# An antibody Fv against Ycf3

## The starting design

The starting design was an antibody Fv directed at an archaeal protein annotated as photosystem I assembly protein Ycf3. All structures and binding outcomes here came from computer prediction, not from measurement.

Target: MNNKEKVLLHKGMDKVKRMEFLDALEIFERVLTMNPQIPDAWNNKGVALFRLGRPEEALECYARAQEIEPENLDALRNRAFVLRSLGRMEEALETYDTVLQKGGDAIDLESTAFVLTALGRLEEAINCLLLARDKAPLDRFETEIEQLKGMIEQKRSEADSVPGESSADEENSEGKE

Starting design: VH: QVQLVQSGAEVKKPGSSVKVSCKASGGSISSNNVSWVRQAPGQGLEWMGWIYPDNGKINYAQKFQGRVIITADESSNTAYMELNSLKSEDTAVYYCAKQDITASFKSKKSKIKYDVIWGQGTMVTVSS VL: DIVLTQTPLSLPVSLGDQASISCRSSQSLLDKDGRISLHWYLQKPGQSPKLLIYKASNRASGVPDRFSGSGSGTDFTLKISRVEAEDLGVYFCSQDYGGKSVTFGAGTKLELK

Structure prediction before any mutation:
């Protein structure tokens, strides 16, 4: 990557940081016209596209970034996040699993727990957050664990209700008329 | 798997300082905590402290508070332990140790690989 | 600090014996999430320690199933069902309860009679 490409790349990244996504997209398209083998340009183009409401195009950009630099986790993290936003949770889980196998951090475990929660796998989500806390003790992990414990208790309370007794009472009420 | 290689043995005078390095390969120094543990000849293990390099949180064992400095440098993928005001009872092998945790949640039965990786140890001799 | 007391300090065995090592904590190591912050290490002569058991009962990667850990909030046991020559060395329990500090037991030397 030559100095001109480096300068433009950093200018585009500054635009992303300032949330000027249309300007950023135009800069990254210029960078990639000059040199299509820059993984950071593809990755940041994807970020801009996602923020502009173009998630499927963002996924294509992250795929290109990953092809160029397979060991860089940023493209995988971004792919998983976009998949979450599209409700494609099983694909997001597989993508985070790849991140975890390549040396993922506590934030990747937190993201995995979010996806597990969305899939209704609440006890696994708690175990995932306990591992995240083992890697890096952030205060919010405790709050998230307690929230999940509450969700499990709520589900158990609902399952332990006595619906047969309630159903019989409802039929009797209808029969009054 | 992460591997940890420590700096070489040192001979020191009482009152001086020592700084031991611990270089990670096969993974990032920042992904988990790094502990420093020492073992005097013929004795047990003594924890000195740890650092979480990704957020910079540090805990020192009370015995070493004020004498030990633990740091990490992401750019060199290396952790350091510096022990000041050395005394003869500081003669020991000094180890770094790092958690190595991976997990998979694709199947209903989670698979966890949990390990603690230790450096080879650095002998520090403090002669009186 | 949480004190870990190991017994015995020396355990002579013959190869093939069952061995049992105790670790007692001065306070409960069971946290509010139901996890136990007690771990076991083996240090073979001339080597660095190696993790055997984490969170009281879970074998670390590559540890043979002849090793098992069990225990309550204060009393913990490491068992070896059939001692092999490679199992000789010093066994340490350790704790990291509360995520603030680590302490170790004094060690148990597993040695041939």
């Amino acid at each position: 990557m030559n100095n001109k490409e480096k300068v433009l790349l950093h200018k585009g990244m500054d635009k992303v940081k300032r949330m000027e996504f249309l300007d950023a997209l135009e800069i990254f398209e210029r960078v990639l016209t000059m040199n299509p083998q820059i993984p950071d340009a593809w990755n940041n183009k994807g970020v801009a596209l996602f923020r502009l409401g173009r998630p499927e195009e963002a996924l294509e950009c992250y795929a290109r970034a990953q092809e160029i630099e397979p060991e860089n986790l940023d493209a995988l993290r971004n792919r998983a996040f976009v998949l979450r936003s599209l409700g494609r949770m099983e694909e997001a889980l597989e993508t985070y699993d790849t991140v975890l196998q390549k040396g993922g951090d506590a934030i990747d475990l937190e993201s995995t727990a979010f996806v597990l929660t969305a899939l209704g796998r609440l006890e696994e989500a708690i175990n995932c957050l306990l591992l995240a806390r083992d890697k890096a003790p952030l205060d919010r992990f405790e709050t998230e664990i307690e929230q999940l414990k509450g969700m499990i208790e709520q589900k158990r309370s609902e399952a332990d209700s006595v619906p047969g007794e309630s159903s019989a009472d409802e039929e009797n009420s209808e029969g009054k008329e | 798997q992460v591997q940890l290689v420590q700096s070489g043995a040192e001979v020191k005078k009482p009152g001086s300082s020592v700084k031991v390095s611990c270089k990670a390969s096969g993974g990032s120094i920042s992904s988990n905590n790094v502990s420093w543990v020492r073992q005097a000849p013929g004795q047990g293990l003594e924890w000195m402290g740890w650092i979480y390099p990704d957020n910079g949180k540090i805990n020192y064992a009370q015995k070493f508070q004020g004498r030990v400095i633990i740091t990490a440098d992401e750019s060199s993928n290396t952790a350091y332990m510096e022990l000041n005001s050395l005394k003869s009872e500081d003669t020991a092998v000094y180890y770094c140790a790092k958690q190595d945790i991976t997990a998979s949640f694709k199947s209903k039965k989670s698979k966890i690989k949990y390990d603690v990786i230790w450096g080879q140890g650095t002998m520090v001799t403090v002669s009186s | 600090d949480i004190v870990l007391t190991q017994t015995p300090l020396s355990l002579p065995v013959s190869l093939g014996d069952q061995a049992s090592i105790s670790c007692r904590s001065s306070q409960s190591l069971l946290d509010k999430d139901g996890r136990i912050s007690l771990h076991w290490y083996l240090q073979k002569p001339g080597q660095s320690p190696k993790l055997l058991i984490y969170k009281a009962s879970n074998r670390a990667s590559g540890v043979p199933d002849r090793f098992s850990g069990s225990g309550s909030g204060t009393d913990f046991t490491l068992k070896i069902s059939r001692v092999e020559a490679e199992d000789l060395g010093v066994y340490f329990c350790s704790q990291d309860y509360g995520g603030k500090s680590v302490t170790f037991g004094a060690g148990t030397k597993l040695e041939l009679k």

Numbering runs sequentially along each chain. Binder residues carry VH or VL, and unlabelled residues belong to the target.

CDR-H3 lay across the target's helices, with VH F105 against L100, T112, L116 and C128. VH Y52 in CDR-H2 rested on the K135–P137 turn. CDR-L1 faced L130 and the charged R133, D134, E142, E146 and K149. Each round was compared with the parent, the best design up to that point.

## CDR-H2, CDR-H3 and CDR-L1

Round 1 changed VH Y to R at position 52 and VH I to L at position 101, which was predicted to be harmful. The tyrosine had covered K135, A136 and P137, whereas arginine reached only P137. The leucine touched L131 but lost isoleucine's packing and backbone hydrogen bond with K135. Both changes thus appeared to loosen the hold on the turn.

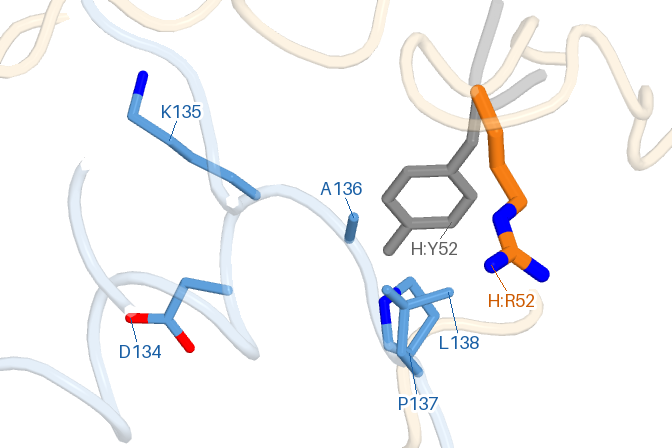
VH Y to R at position 52 beside D134–L138, with the old side chain gray, the new one orange and target residues blue. Each close-up shows one of several predicted models, with close polar atoms joined by dashes; the text goes by what most predictions agree on, which may be fewer bonds.

In round 2, VH K to I at position 108 and VL D to Q at position 33 were together predicted to be harmful. VH 108 only grazed R121 and E124 either way. The glutamine hydrogen-bonded to E142, E146 and K149, but gave up aspartate's salt bridges to R133 and K149. Neighbouring VL K32 also lost its bridges to E142 and E146, so neutral bonds may have been a poor trade for paired charges.

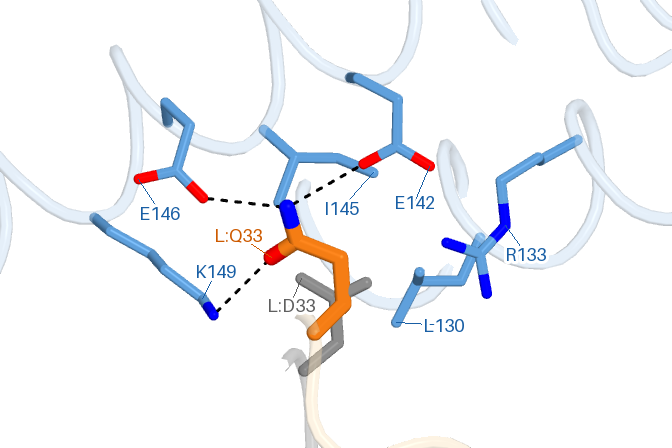
VL D to Q at position 33, with R133, E142, E146 and K149.

Round 3 paired VH I to T at position 101 with VL D to T at position 33, and the prediction was strongly harmful. The complex could not be placed reliably, leaving no new contacts to interpret. Threonine offered neither isoleucine's hydrophobic bulk nor aspartate's charge, a possible explanation.

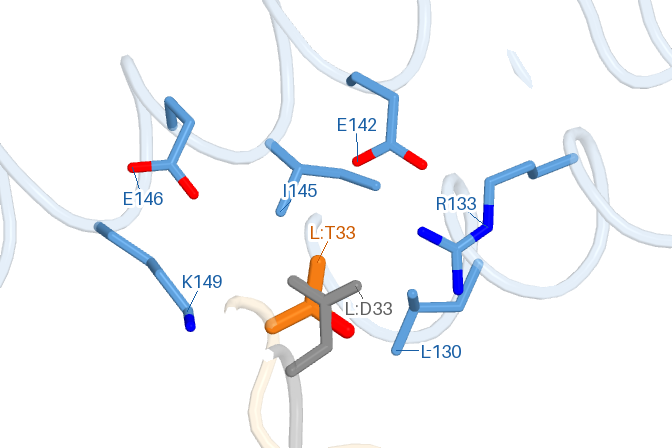
VL D to T at position 33, with L130, R133 and K149.

## CDR-H1 and the surface around D134

Round 4 made VH S to N at position 31 and VL R to Q at position 35, a combination predicted to be helpful. The serine had only brushed K135, while asparagine hydrogen-bonded to the G103 backbone and packed on D105. Glutamine stayed on L130, giving up arginine's hydrogen bond there and its D134 salt bridge, but removing a positive charge beside R133. VH I101 gained contact with L131 and D134, and VH T102 bonded to the L100 backbone, although VH F105 left L100. This design became the parent.

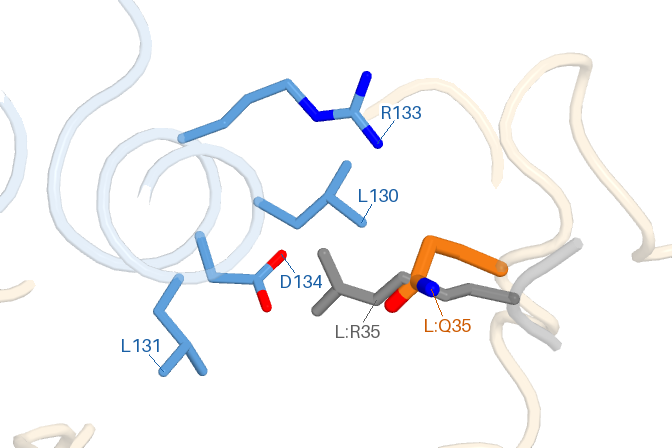
VL R to Q at position 35, with L130, L131, R133 and D134.

Round 5 tried VL Q to Y at position 35 and VL K to Y at position 55, which was predicted to be very harmful. No trustworthy binding arrangement emerged. The glutamine had rested on L130 and the lysine had paired with D134, so added bulk, lost charge or both could have been responsible.

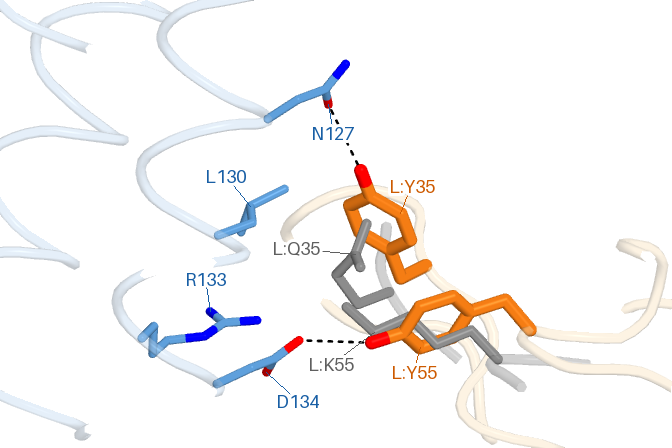
VL Q to Y at position 35 and K to Y at position 55, with L130 and D134.

## The CDR-H3 tip and neighbouring VH residues

For round 6, VH S to R at position 104 and VH K to Y at position 106 were predicted to be severely harmful. Both original residues had contacted D97, the serine through a hydrogen bond. The binder shifted, leaving arginine without a stable partner and tyrosine against V47 and R51. Hydrogen bonds from VH T102 to L100 and VH A103 to Q101 disappeared, suggesting that the loop no longer fitted its site.

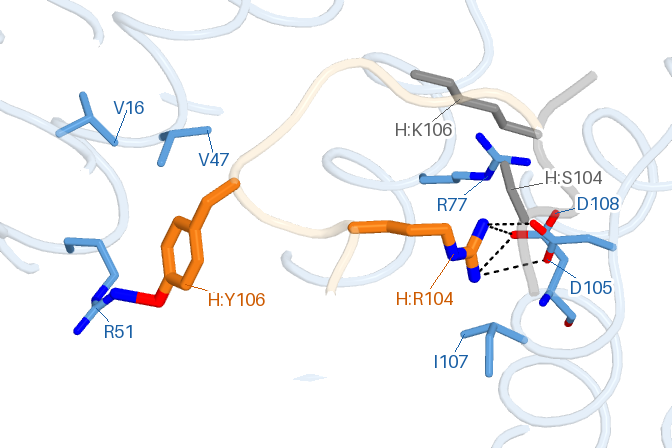
VH S to R at position 104 and K to Y at position 106, with V47 and R51, and the old binder overlaid on the new pose.

Round 7 combined VH Y to F at position 52 with VH Y to E at position 114 and was predicted to be harmful. Phenylalanine kept K135 and P137 but lost A136. At VH 114, a ring packed on D134 gave way to a negative charge that probably repelled it. VH I101 also lost its D134 contact and its bond to K135.

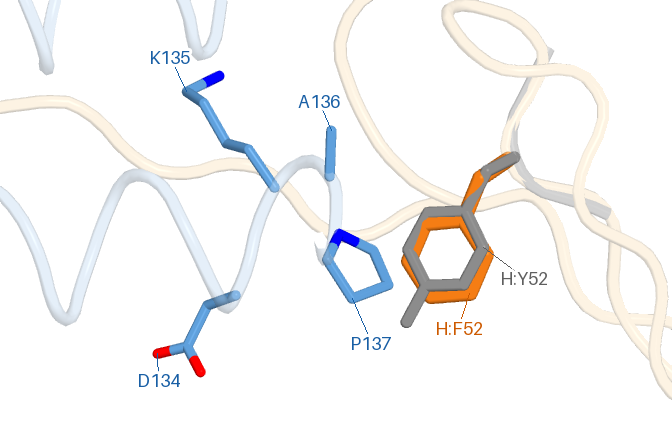
VH Y to F at position 52, with D134–P137.

VH N to Y at position 31 and VH Y to H at position 114 followed in round 8, also with a harmful prediction. The new tyrosine spread over G103, G104 and D105 without asparagine's backbone-directed hydrogen bond. Histidine did not maintain the D134 contact, and VH T102 lost its bond to L100. Broader packing apparently did not make up for these losses.

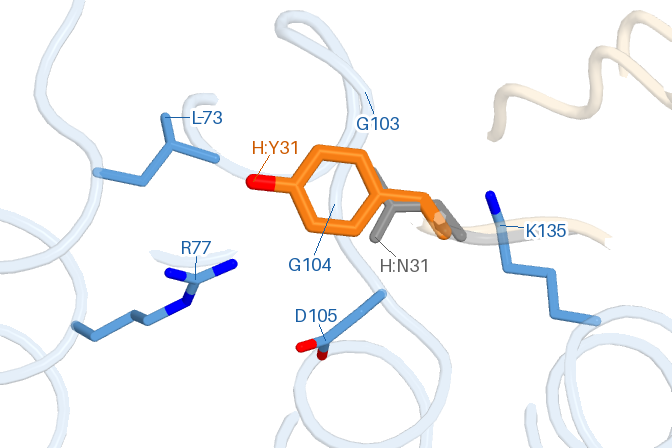
VH N to Y at position 31, with G103, G104 and D105.

## The P137 turn and nearby acidic residues

Round 9 introduced VH D to N at position 54 and VH K to F at position 57, and was predicted to be harmful. Asparagine removed a like charge near D105, and phenylalanine packed on P137, which lysine had hardly reached. Both looked favorable locally, but VH I101 lost L131 and D134 and VH T102 lost its L100 bond, which may have mattered more.

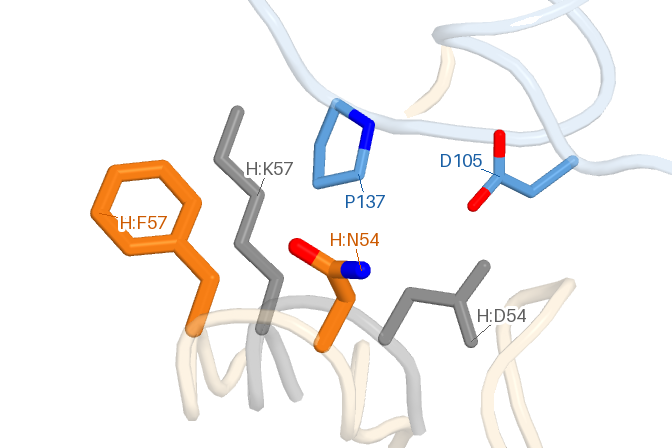
VH D to N at position 54 and K to F at position 57, with D105 and P137.

Round 10 took VH K to E at position 57 and VL Q to R at position 35. The pair was predicted to be harmful. Glutamate packed on P137, while the restored arginine regained its L130 hydrogen bond and D134 salt bridge, along with its closeness to R133. That repulsion may have offset the gains, though the glutamate could also have been at fault.

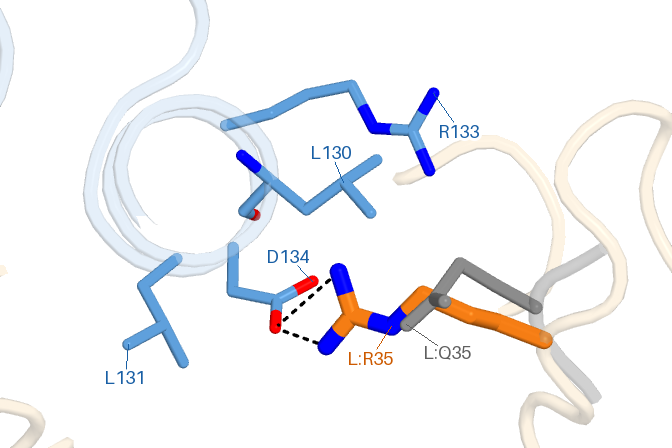
VL Q to R at position 35, with L130, R133 and D134.

Round 11, VH S to Y at position 104 with VH Y to K at position 114, was predicted to be harmful. The new tyrosine packed on Q101 in place of serine's bond to D97. Lysine formed no lasting contact with D134 despite its opposite charge, and VH I101 lost its contacts with L131, D134 and K135. All three replacements at VH 114 had now lost the packing on D134, suggesting that tyrosine's shape mattered there.

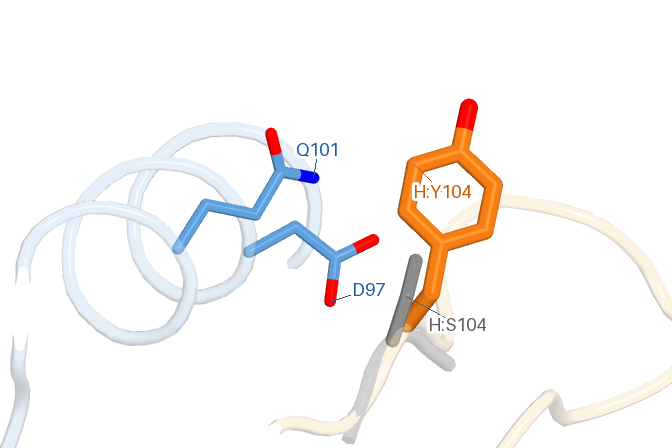
VH S to Y at position 104, with D97 and Q101.

In round 12, the prediction for VH K to M at position 57 and VL K to H at position 55 was harmful. Methionine packed on P137, but histidine reduced the D134 salt bridge to a hydrogen bond, and VL Q35 came off L130. The light chain's weakened contacts offered a likely explanation.

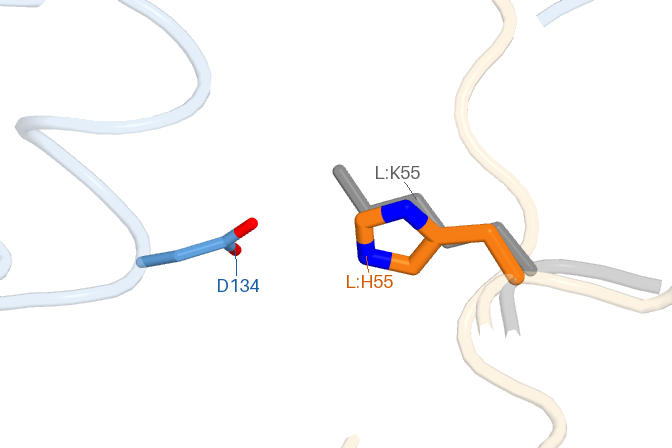
VL K to H at position 55, with D134.

Round 13 changed VH N to I at position 55 and VL G to R at position 99, which was predicted to be helpful. Asparagine had only skimmed P137 and L138, whereas isoleucine packed on A136, P137 and L138, a good match for these nonpolar residues. In CDR-L3, glycine had made no steady contact. Arginine reached E142 for a salt bridge and lay against R133 despite their shared charge. Both changes were carried into the new parent.

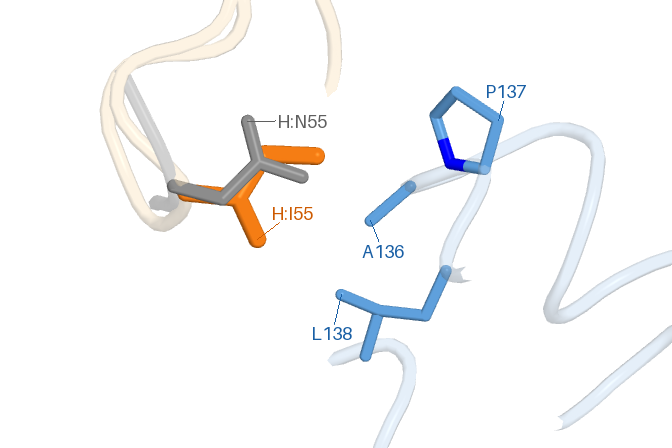
VH N to I at position 55, with A136, P137 and L138.

## The helical face from L109 to K149

Round 14 tested VH I to W at position 101 and VH S to P at position 110, and was predicted to be harmful. Tryptophan touched L109, L131 and K135, but lost the D134 contact and the backbone bond to K135. Proline lost serine's faint contact with E124, and VH T102 no longer bonded to L100. The larger ring or the stiffer backbone may have displaced the loop.

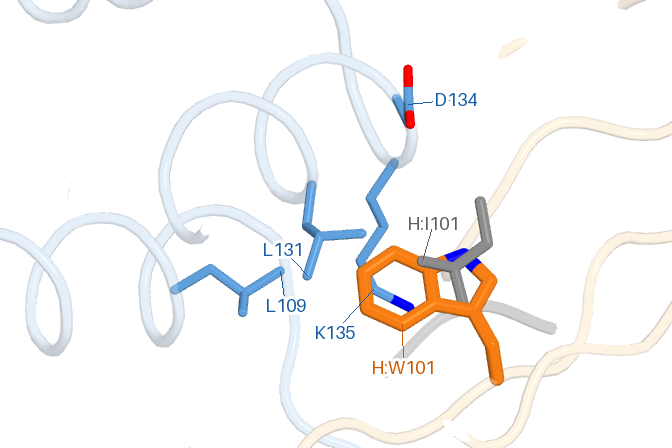
VH I to W at position 101, with L109, L131, D134 and K135.

Round 15 brought VH F to L at position 105 and VL D to Y at position 33, predicted to be highly harmful. Leucine sat on D97 and L100, abandoning the T112, L116 and C128 patch and the backbone bond to R121. Tyrosine packed widely and hydrogen-bonded to E146, but could not replace the salt bridges to R133 and K149. Two anchors seemed to have been weakened at once.

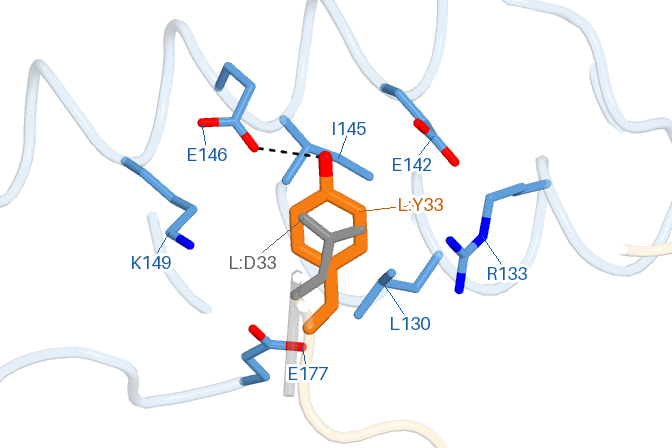
VL D to Y at position 33, with R133, E142, E146 and K149.

In round 16, VL Q to W at position 35 and VL R to A at position 99 were predicted to be harmful. Tryptophan added L131 to the L130 contact, while alanine lost both the R133 packing and the E142 salt bridge. The extra hydrophobic contact apparently did not compensate.

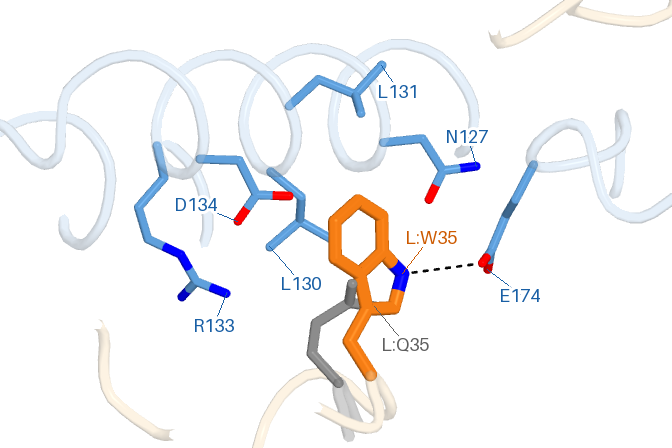
VL Q to W at position 35, with L130, L131, R133 and D134.

## The final interface

The best design came from round 13 and carried VH N31, VH I55, VL Q35 and VL R99. It was predicted to be much better than the start, with a confidently modelled interface.

Final design: VH: QVQLVQSGAEVKKPGSSVKVSCKASGGSISNNNVSWVRQAPGQGLEWMGWIYPDIGKINYAQKFQGRVIITADESSNTAYMELNSLKSEDTAVYYCAKQDITASFKSKKSKIKYDVIWGQGTMVTVSS VL: DIVLTQTPLSLPVSLGDQASISCRSSQSLLDKDGQISLHWYLQKPGQSPKLLIYKASNRASGVPDRFSGSGSGTDFTLKISRVEAEDLGVYFCSQDYGRKSVTFGAGTKLELK

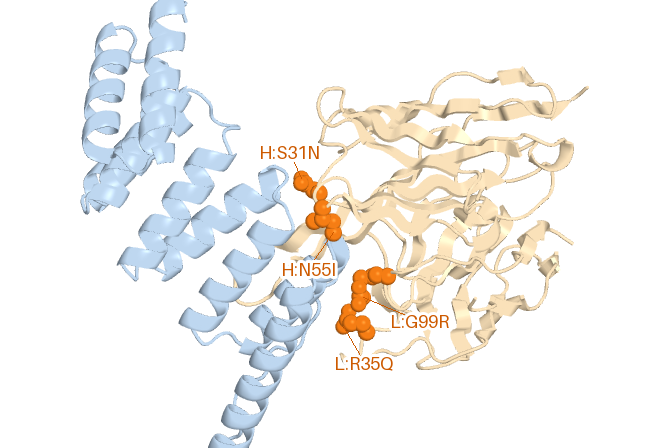
The final complex, with the target pale blue, the binder pale orange and side chains differing from the start as orange spheres.

Because changes came in pairs, single-position preferences remained inferences. In CDR-H3, the predictions favored aromatic VH F105 on T112, L116 and C128, small polar VH S104 at D97, branched VH I101 beside L131 and K135, and VH Y114 on D134. The A136–L138 turn suited VH Y52 and hydrophobic VH I55, while the G103 backbone suited a hydrogen-bond donor, VH N31.

The charged face favored complementary partners: VL D33 for R133 and K149, VL K32 for E142 and E146, VL K55 for D134 and VL R99 for E142. Neutral VL Q35 sat on L130. The predictions argued against trading the bridges of VL D33, K55 or R99 for neutral contacts, enlarging VH 101 or 104, or adding packing at the expense of CDR-H3's hydrogen bonds to L100, Q101 and K135.